Reading an antibody interface on ISG15, one substitution at a time

The surface in question lies on the ubiquitin-like protein ISG15 from Diadema. It is built mostly from helix, with strand and loop at its edges, and it is strikingly charged: acidic side chains crowd one part, and a pair of arginines sits beside a glutamine in another. A few greasy residues lie between. An antibody that covers this patch must answer both kinds of charge and still find something to pack against.

The binder is an antibody variable region with a heavy and a light chain. Every structure and every outcome below is computed, each effect coming from comparing a prediction model's scores for the interface, and nothing has been measured.

The target's sequence: MSSNKKHPPGGNRGNEPDRKRPVPIRINNAGRTTTVDVDLGTSQDQFLDIVSDHLDIARRQMYLTFESKPLSGMASLADAGIKENGTVHVNMRLRGG
The starting binder, heavy chain then light: VH: QVQLVESGGGVVQPGRSLRLSCAASGFTFSTHKMHWVRQAPGKGLEWVAVMKLYRGKTDYVDSVKGRFTISRDNSKNTLYLQMNRLRAEDTAVYYCAREGKVYFDYDHFNYPDSVDVWGQGTTVTVSS VL: DIQMTQSPSSLSASVGDRVTITCRASQGIDDDLGWYQQKPGKAPKRLIYAADNLESGVPSRFSGSGSGTEFTLTISSVQPEDFVTYYCLQSFSFRITFGGGTKVEIK

Predicted starting complex, target first:
């Protein structure tokens, strides 16, 4: 199966125009911290793209954790319990994919 | 249905400008990286520029840096390429292209994918 | 930039032949390679993504293999509609690059 067109159940949740209020989220990569500004309604999948762009690290080379739990899928950052100034850790993916 | 439709091509003299547009439909435009790719007559494909997702980040092939500007307007689902100081070697069909995403049922990662959807192209001819 | 060396630049085949096209990357790119088909006057169409994943709707006679620096597109039994041009594309770098293309011609 190669199609990526499916949306998660639940329709238009969490990241819509009248709730766009970016907040700083701290990104820890190998002990170094930087900040991205992001709306907490952003999906965890989209957030990986944002961090990938910010750090110039290909998204396939890393995964993100918050409080030791991986961030993935279409649930929002708020659904993961992330709040303003929360710290997300970058973890480098094992070689070979 | 996912669709990309380019417009704005034409015949222009060297040193002039053109602005290309790419109207997107059938998908959530704001969540995909977008590219411009060109193909000179009888030649292969050449990547031109990318519009990334965070803070308007962009990148360009060296031969167009400083002359071309990629941009997007998410409210109009439209990608743009502003081409200034056009040269004869910019003559090509210009394609708008969407960078795909791959989702797996079990996966905690989305892998960046290669370009998965192309528009039909718009022709730019730069000649005196 | 990552250089993609695609070979051969052209080849001749008869209907039913097995066709093999290769791409070599100037550095490791893991499996971040796609294969595209382009018919004359048309936009490219993706056949294979992530080196060996067949795009939905693409005939099973197409397959991809490889990782790292060496990649192969195989057409197990070439059909009349397959006599067109093929490109590889690396997406490991944010600055994506294409191979030079392979024109598959009828013998």

Numbering simply runs along each chain from its first residue. On the target, the acids include D37, D45, D49 and D53, the arginines are R59 and R60, and the glutamine is Q61. The model does not settle on a placement for the starting binder. That binder is the first template; a round that improves on the template replaces it, and any other round is discarded.

Round 1. Does the set heavy Y to M at position 54, G to S at position 100 and Y to I at position 111 help or hurt? Position 54 is in the second heavy loop, the others in the third. None has a dependable contact in the template.

Prediction: Hurts. The new side chains have no dependable contacts either, so the contacts cannot explain the drop or divide the blame. The template stays.

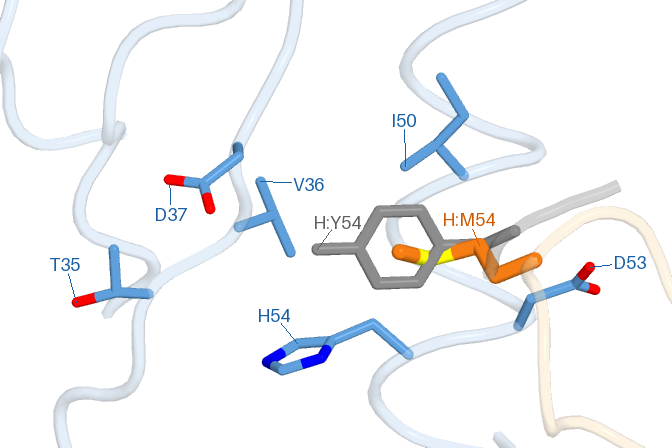
Heavy Y to M at position 54, old side chain gray and new one orange, with target residues T35, V36, D37, I50, D53 and H54 in blue. Throughout, dashed lines are the polar contacts of just the one model drawn; the text follows the consensus of the predictions, so the two can differ.

Round 2. Tell me whether heavy Y to K at position 54, with light F to V at position 94 in the third light loop, affects how the binder binds the target. Again, neither old residue has a contact to rely on.

Prediction: It seems to: binding weakens. The model still finds no trustworthy placement, so the reason stays open. The template is unchanged.

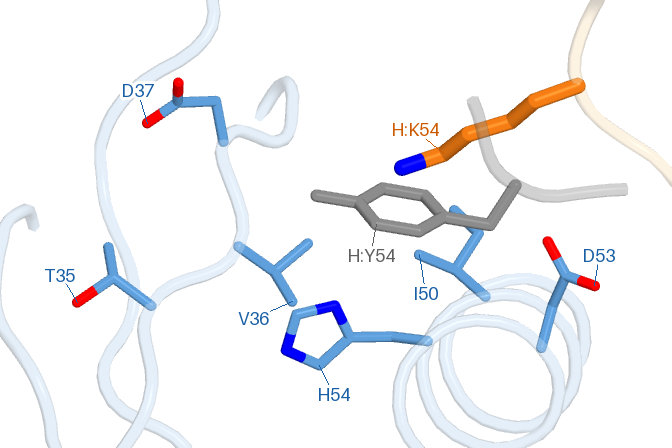
Heavy Y to K at position 54, shown with target residues T35, V36, D37, I50, D53 and H54.

Round 3. Characterise the binding outcome of light F to R at position 92, a single substitution in the third light loop. The phenylalanine has no dependable contact.

Prediction: Improved binding. R92 now lies against target Q61, and its backbone hydrogen-bonds to the same residue. A likely reason is that a long, polar side chain suits a polar glutamine better than a greasy ring does. R92 joins the template.

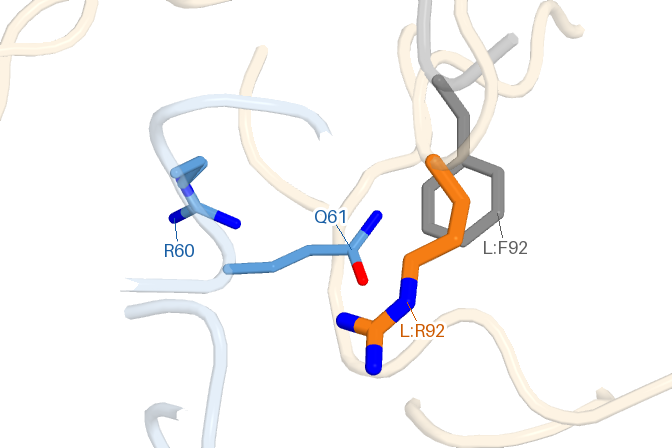
Light F to R at position 92, beside target residues R60 and Q61.

Round 4. What's the effect of heavy Y to A at position 111 plus light D to S at position 32 on binding to the target? Y111 makes no lasting contact. D32, in the first light loop, packs against target R60 and forms a salt bridge with it.

Prediction: Positive. S32 hydrogen-bonds to R60 and Q61, while A111 only grazes R60. Elsewhere, heavy K101 comes to rest on R59 and heavy Y106 on Y63, though light R92 loses its backbone bond to Q61. Those new contacts may outweigh the lost salt bridge, but the two substitutions cannot be separated. Both are kept.

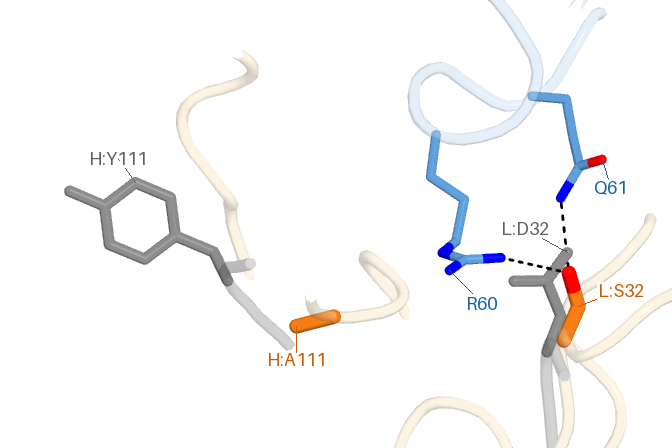
Light D to S at position 32 and heavy Y to A at position 111, near target residues R60 and Q61.

Round 5. Would ordering heavy T to I at position 31, Y to R at position 54 and D to T at position 105 give me a better binder than I have now? T31 lightly touches target D49, and D105 lightly touches S72. Y54 does much more: it packs on V36, I50, D53 and H54, its side chain hydrogen-bonds to the backbone of D37, and its own backbone bonds to D53.

Prediction: No, a far worse binder. No dependable contact survives at any of the three positions. Losing the broad tyrosine contact is the likeliest cause, though the other two changes may contribute. The template stands.

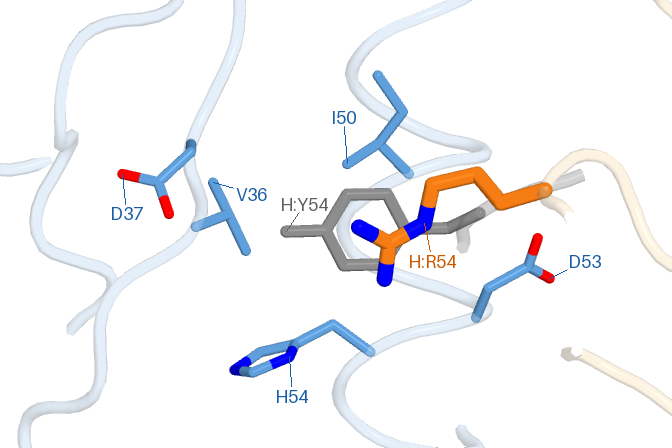
Heavy Y to R at position 54, the variant laid onto the earlier design's pose, with target residues V36, D37, I50, D53 and H54.

Round 6. Does heavy D to Y at position 113 help or hurt? This lone substitution is late in the third heavy loop, where D113 just reaches target R60.

Prediction: Hurts, and badly. Y113 has no dependable contact. So slight a touch on R60 seems too little to account for so large a loss, and the contacts offer no better explanation. D113 remains.

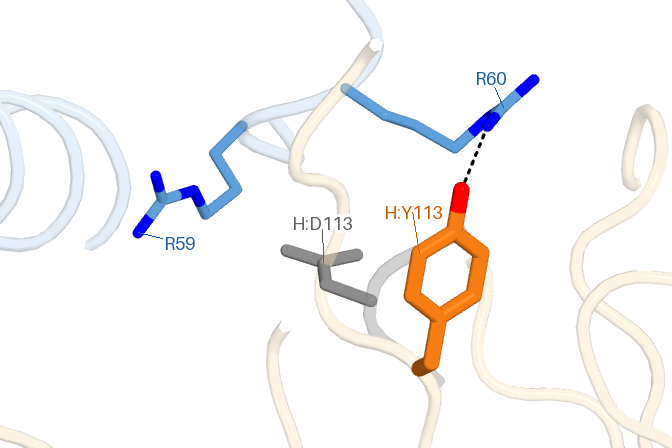
Heavy D to Y at position 113, beside target residues R59 and R60.

Round 7. Tell me whether heavy D to W at position 113, light S to T at position 91 and light F to H at position 94 affect how the binder binds the target. D113 grazes R60 and S91 grazes A58, while F94 packs on S52, D56, I57 and A58.

Prediction: They seem to: binding weakens greatly. All three positions lose their dependable contacts. Giving up the greasy packing of F94 may be part of it, but the round cannot say which change matters most. The template is untouched.

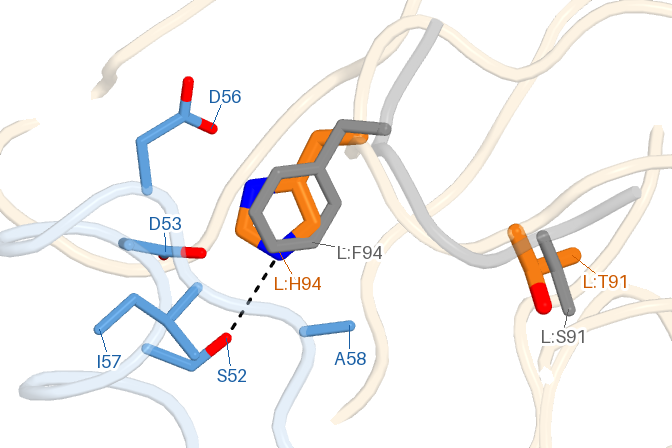
Light F to H at position 94 and S to T at position 91, near target residues S52, D53, D56, I57 and A58.

Round 8. Characterise the binding outcome of heavy R to K at position 55 with heavy P to F at position 112. R55, in the second loop, forms a salt bridge with target D37. P112, in the third, skims R60.

Prediction: Improved binding. K55 keeps the salt bridge, and F112 packs on R60. The binder also shifts: heavy Y103 gains a hydrogen bond to D45 and F109 packs on P70, while heavy K33 and K101 lose salt bridges to D49 and D45. One plausible gain is the larger, aromatic surface laid against an arginine. Both substitutions are carried forward.

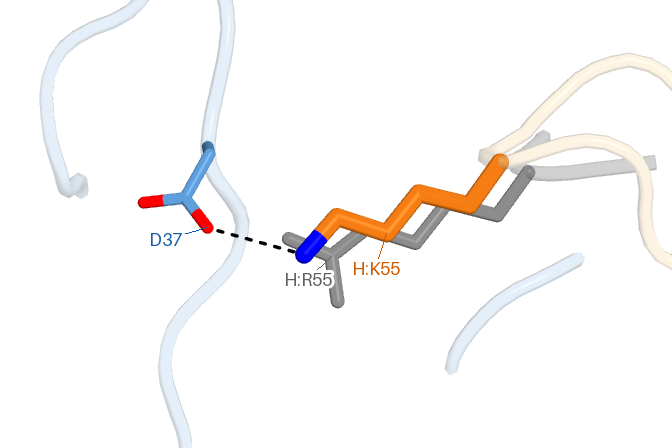
Heavy R to K at position 55, facing target residue D37.

Round 9. What's the effect of heavy K to Y at position 55, K to N at position 101 and F to Y at position 109 on binding to the target? K55 pairs with D37. K101 pairs with D49, though it also lies close to the like-charged R59. F109 packs on Y63, P70, S72 and R93, and its backbone bonds to R93.

Prediction: Negative. Y55 packs on I50 and H54, N101 merely brushes R59, and Y109 keeps R93 but adds only G96. The pose moves, and Y54 gives up V36, H54 and its bond to D37. Removing two positive charges from an acidic area is a likely cause. The template holds.

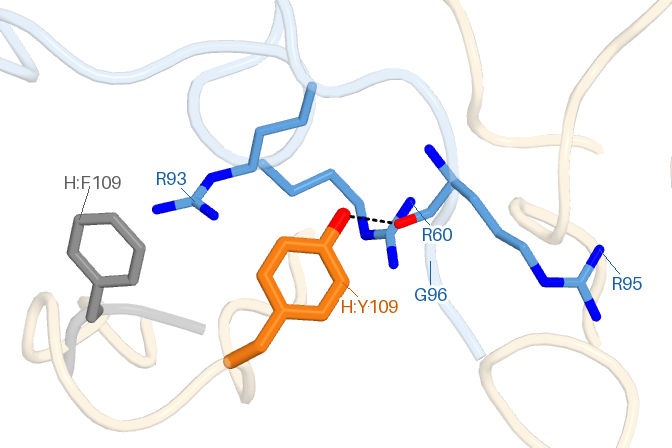
Heavy F to Y at position 109, the old binder laid onto the new pose, with target residues R60, R93, R95 and G96.

Round 10. Would ordering heavy Y to L at position 103, heavy F to M at position 109 and light F to L at position 94 give me a better binder than I have now? Y103 packs on and hydrogen-bonds to D45. F109 has the contacts just described, and light F94 packs on S52 and D56.

Prediction: No, a worse binder. L103 finds no lasting partner, M109 keeps only R93, and L94 keeps only D56. The binder shifts too. Leucine cannot replace tyrosine's hydrogen bond to an acid, which may account for some of the loss. Nothing is adopted.

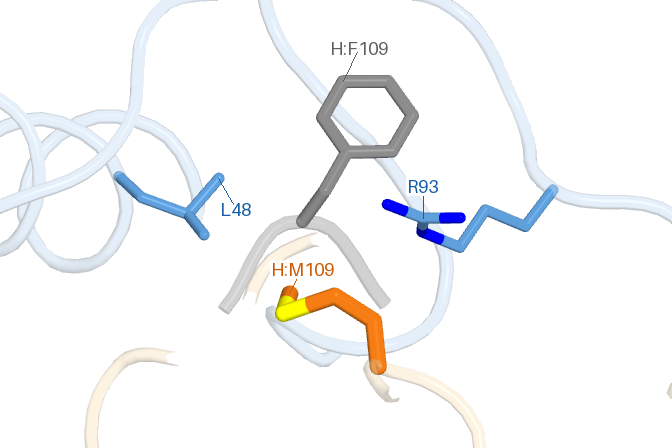
Heavy F to M at position 109, the old binder laid onto the new pose, with target residues L48 and R93.

Round 11. Does the set heavy K to Y at position 33, heavy D to Y at position 113 and light R to Y at position 92 help or hurt? K33, in the first heavy loop, forms a salt bridge with D53. D113 now sits near D49, acid beside acid. Light R92 packs on and hydrogen-bonds to Q61.

Prediction: Helps. Y33 hydrogen-bonds to D53 and packs on D53 and R59, Y113 packs on R59 and R60, and Y92 still packs on Q61. Heavy E99 and K101 gain salt bridges to R59 and D45. Taking an acid away from D49 is one likely benefit. The same change at 113 fared badly alone in an earlier template, so its value seems to depend on its surroundings. All three tyrosines stay.

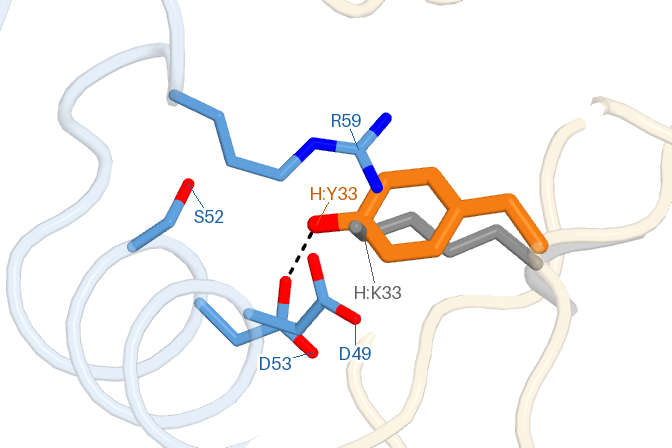
Heavy K to Y at position 33, near target residues D49, S52, D53 and R59.

Round 12. Tell me whether heavy Y to R at position 54, with heavy H to Q at position 108, affects how the binder binds the target. Y54 still has the broad set of contacts seen in round 5, and H108 packs on G73 and M74.

Prediction: It seems to: binding weakens sharply. R54 does form salt bridges with D49 and D53, but it no longer reaches V36, D37 or H54. Q108 packs on P70, and heavy Y33 and K52 lose their contacts with D53. Charge alone probably does not replace what the tyrosine ring covers. The template remains.

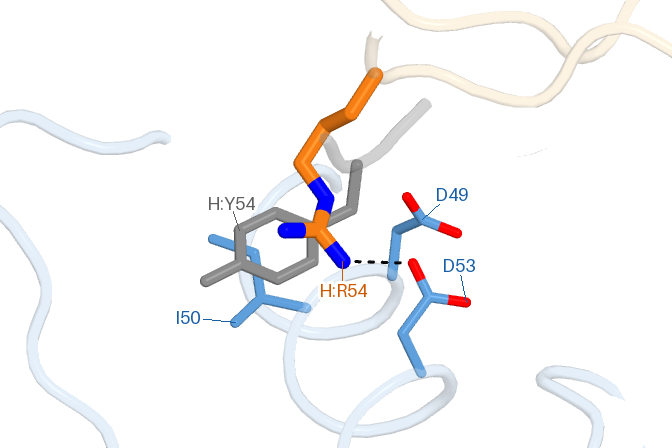
Heavy Y to R at position 54, the old binder laid onto the new pose, with target residues D49, I50 and D53.

Round 13. Characterise the binding outcome of heavy H to P at position 108, heavy F to S at position 109 and light F to L at position 94. H108 packs on G73 and M74. F109 packs on Y63, P70, S72 and R93, with a backbone bond to R93. Light F94 packs on D56, I57 and A58.

Prediction: Improved binding. This is surprising, because the new residues touch less: P108 has no lasting contact, S109 keeps just the backbone bond, and L94 only brushes D53 and R59. Elsewhere, heavy Y33 gains a bond to the backbone of D49, and light D30 a salt bridge with R60. Those gains may compensate, but the contacts do not settle it. All three substitutions enter the template.

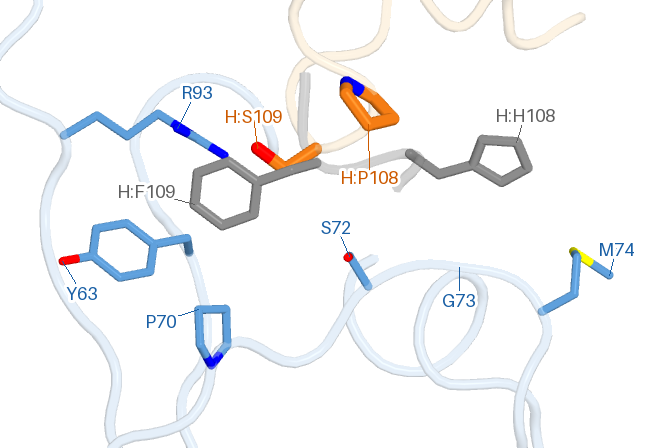
Heavy F to S at position 109 and H to P at position 108, with target residues Y63, P70, S72, G73, M74 and R93.

Round 14. What's the effect of heavy Y to H at position 113 and light L to I at position 94 on binding to the target? Y113 packs on R59 and R60, while L94 has its faint touch on D53 and R59.

Prediction: Negative, strongly so. H113 packs on and hydrogen-bonds to R59 but loses R60, and I94 barely meets R59. The pose shifts, costing Y33 its bond to the backbone of D49 and S109 its bond to R93. Histidine's smaller ring may cover too little of the arginine pair. The template stays.

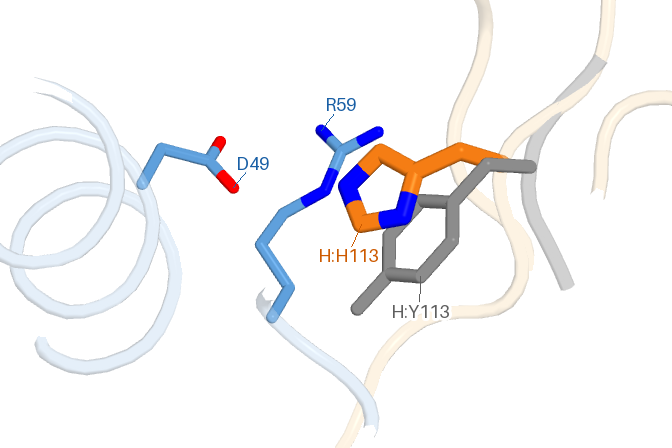
Heavy Y to H at position 113, the old binder laid onto the new pose, with target residues D49 and R59.

Round 15. Would ordering heavy L to M at position 53 and Y to R at position 103 give me a better binder than I have now? L53 packs on D49, and its backbone bonds to D53. Y103 packs on and hydrogen-bonds to D45.

Prediction: No, a far worse binder. M53 packs on Q46 and D49 without the backbone bond, and R103 drifts to a weak touch on S72. Heavy K52 gains a salt bridge with D53, but Y33 loses its bond there. Losing the tyrosine's hold on D45 probably matters, though M53 may share the blame. Neither change is kept.

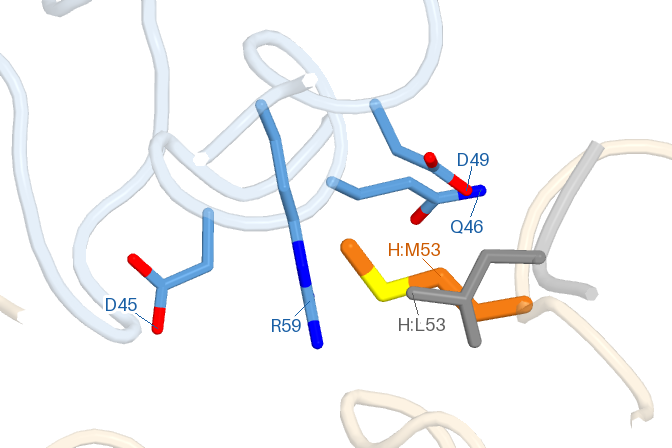
Heavy L to M at position 53, the old binder laid onto the new pose, with target residues D45, Q46, D49 and R59.

The best design is therefore the template that emerges from round 13. It is predicted to be far better than the starting binder, and the model now places it with confidence.

The final binder, heavy chain then light: VH: QVQLVESGGGVVQPGRSLRLSCAASGFTFSTHYMHWVRQAPGKGLEWVAVMKLYKGKTDYVDSVKGRFTISRDNSKNTLYLQMNRLRAEDTAVYYCAREGKVYFDYDPSNAFYSVDVWGQGTTVTVSS VL: DIQMTQSPSSLSASVGDRVTITCRASQGIDDSLGWYQQKPGKAPKRLIYAADNLESGVPSRFSGSGSGTEFTLTISSVQPEDFVTYYCLQSYSLRITFGGGTKVEIK

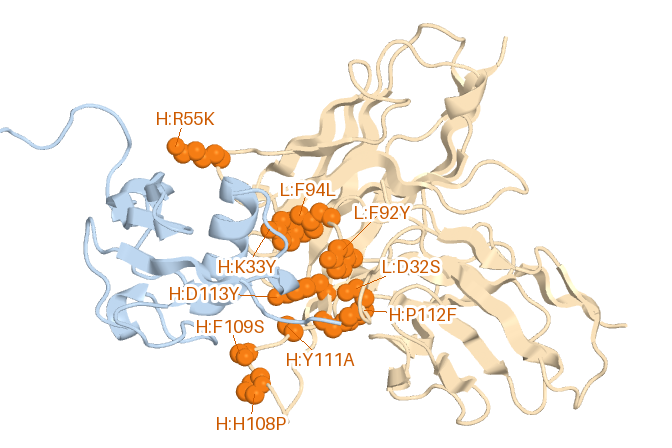
The whole final complex, target pale blue and binder pale orange, with the side chains that differ from the start shown as orange spheres.

What does this target want from a binder? Above all, the predictions favor a tyrosine at heavy 54, spread over V36, I50, D53 and H54 and bonded to D37. Methionine, lysine and arginine all fare worse there, though always alongside other changes. Tyrosine also looks well suited to heavy 33, facing D49 and D53, and to heavy 103, facing D45, where neither leucine nor arginine appears in a successful round.

The acidic area favors positive charge at heavy 55 and 101, which meet D37, D45 and D49. The arginines favor the reverse: acids at heavy 99 and light 30 and 31, a small polar serine at light 32, and, in the final setting, a tyrosine at heavy 113. At light 92, a polar side chain that can reach Q61 is favored over phenylalanine.

Avoid trading the broad tyrosine at heavy 54 for charge alone, and avoid placing an acid beside D49. Do not assume that more packing is always better, since heavy 109 ends as a serine whose backbone holds R93. Light 94 gives no clean rule, because leucine appears in both a losing and a winning round. Finally, judge each substitution in its setting: tyrosine at heavy 113 does badly in one template and belongs to the best design in another.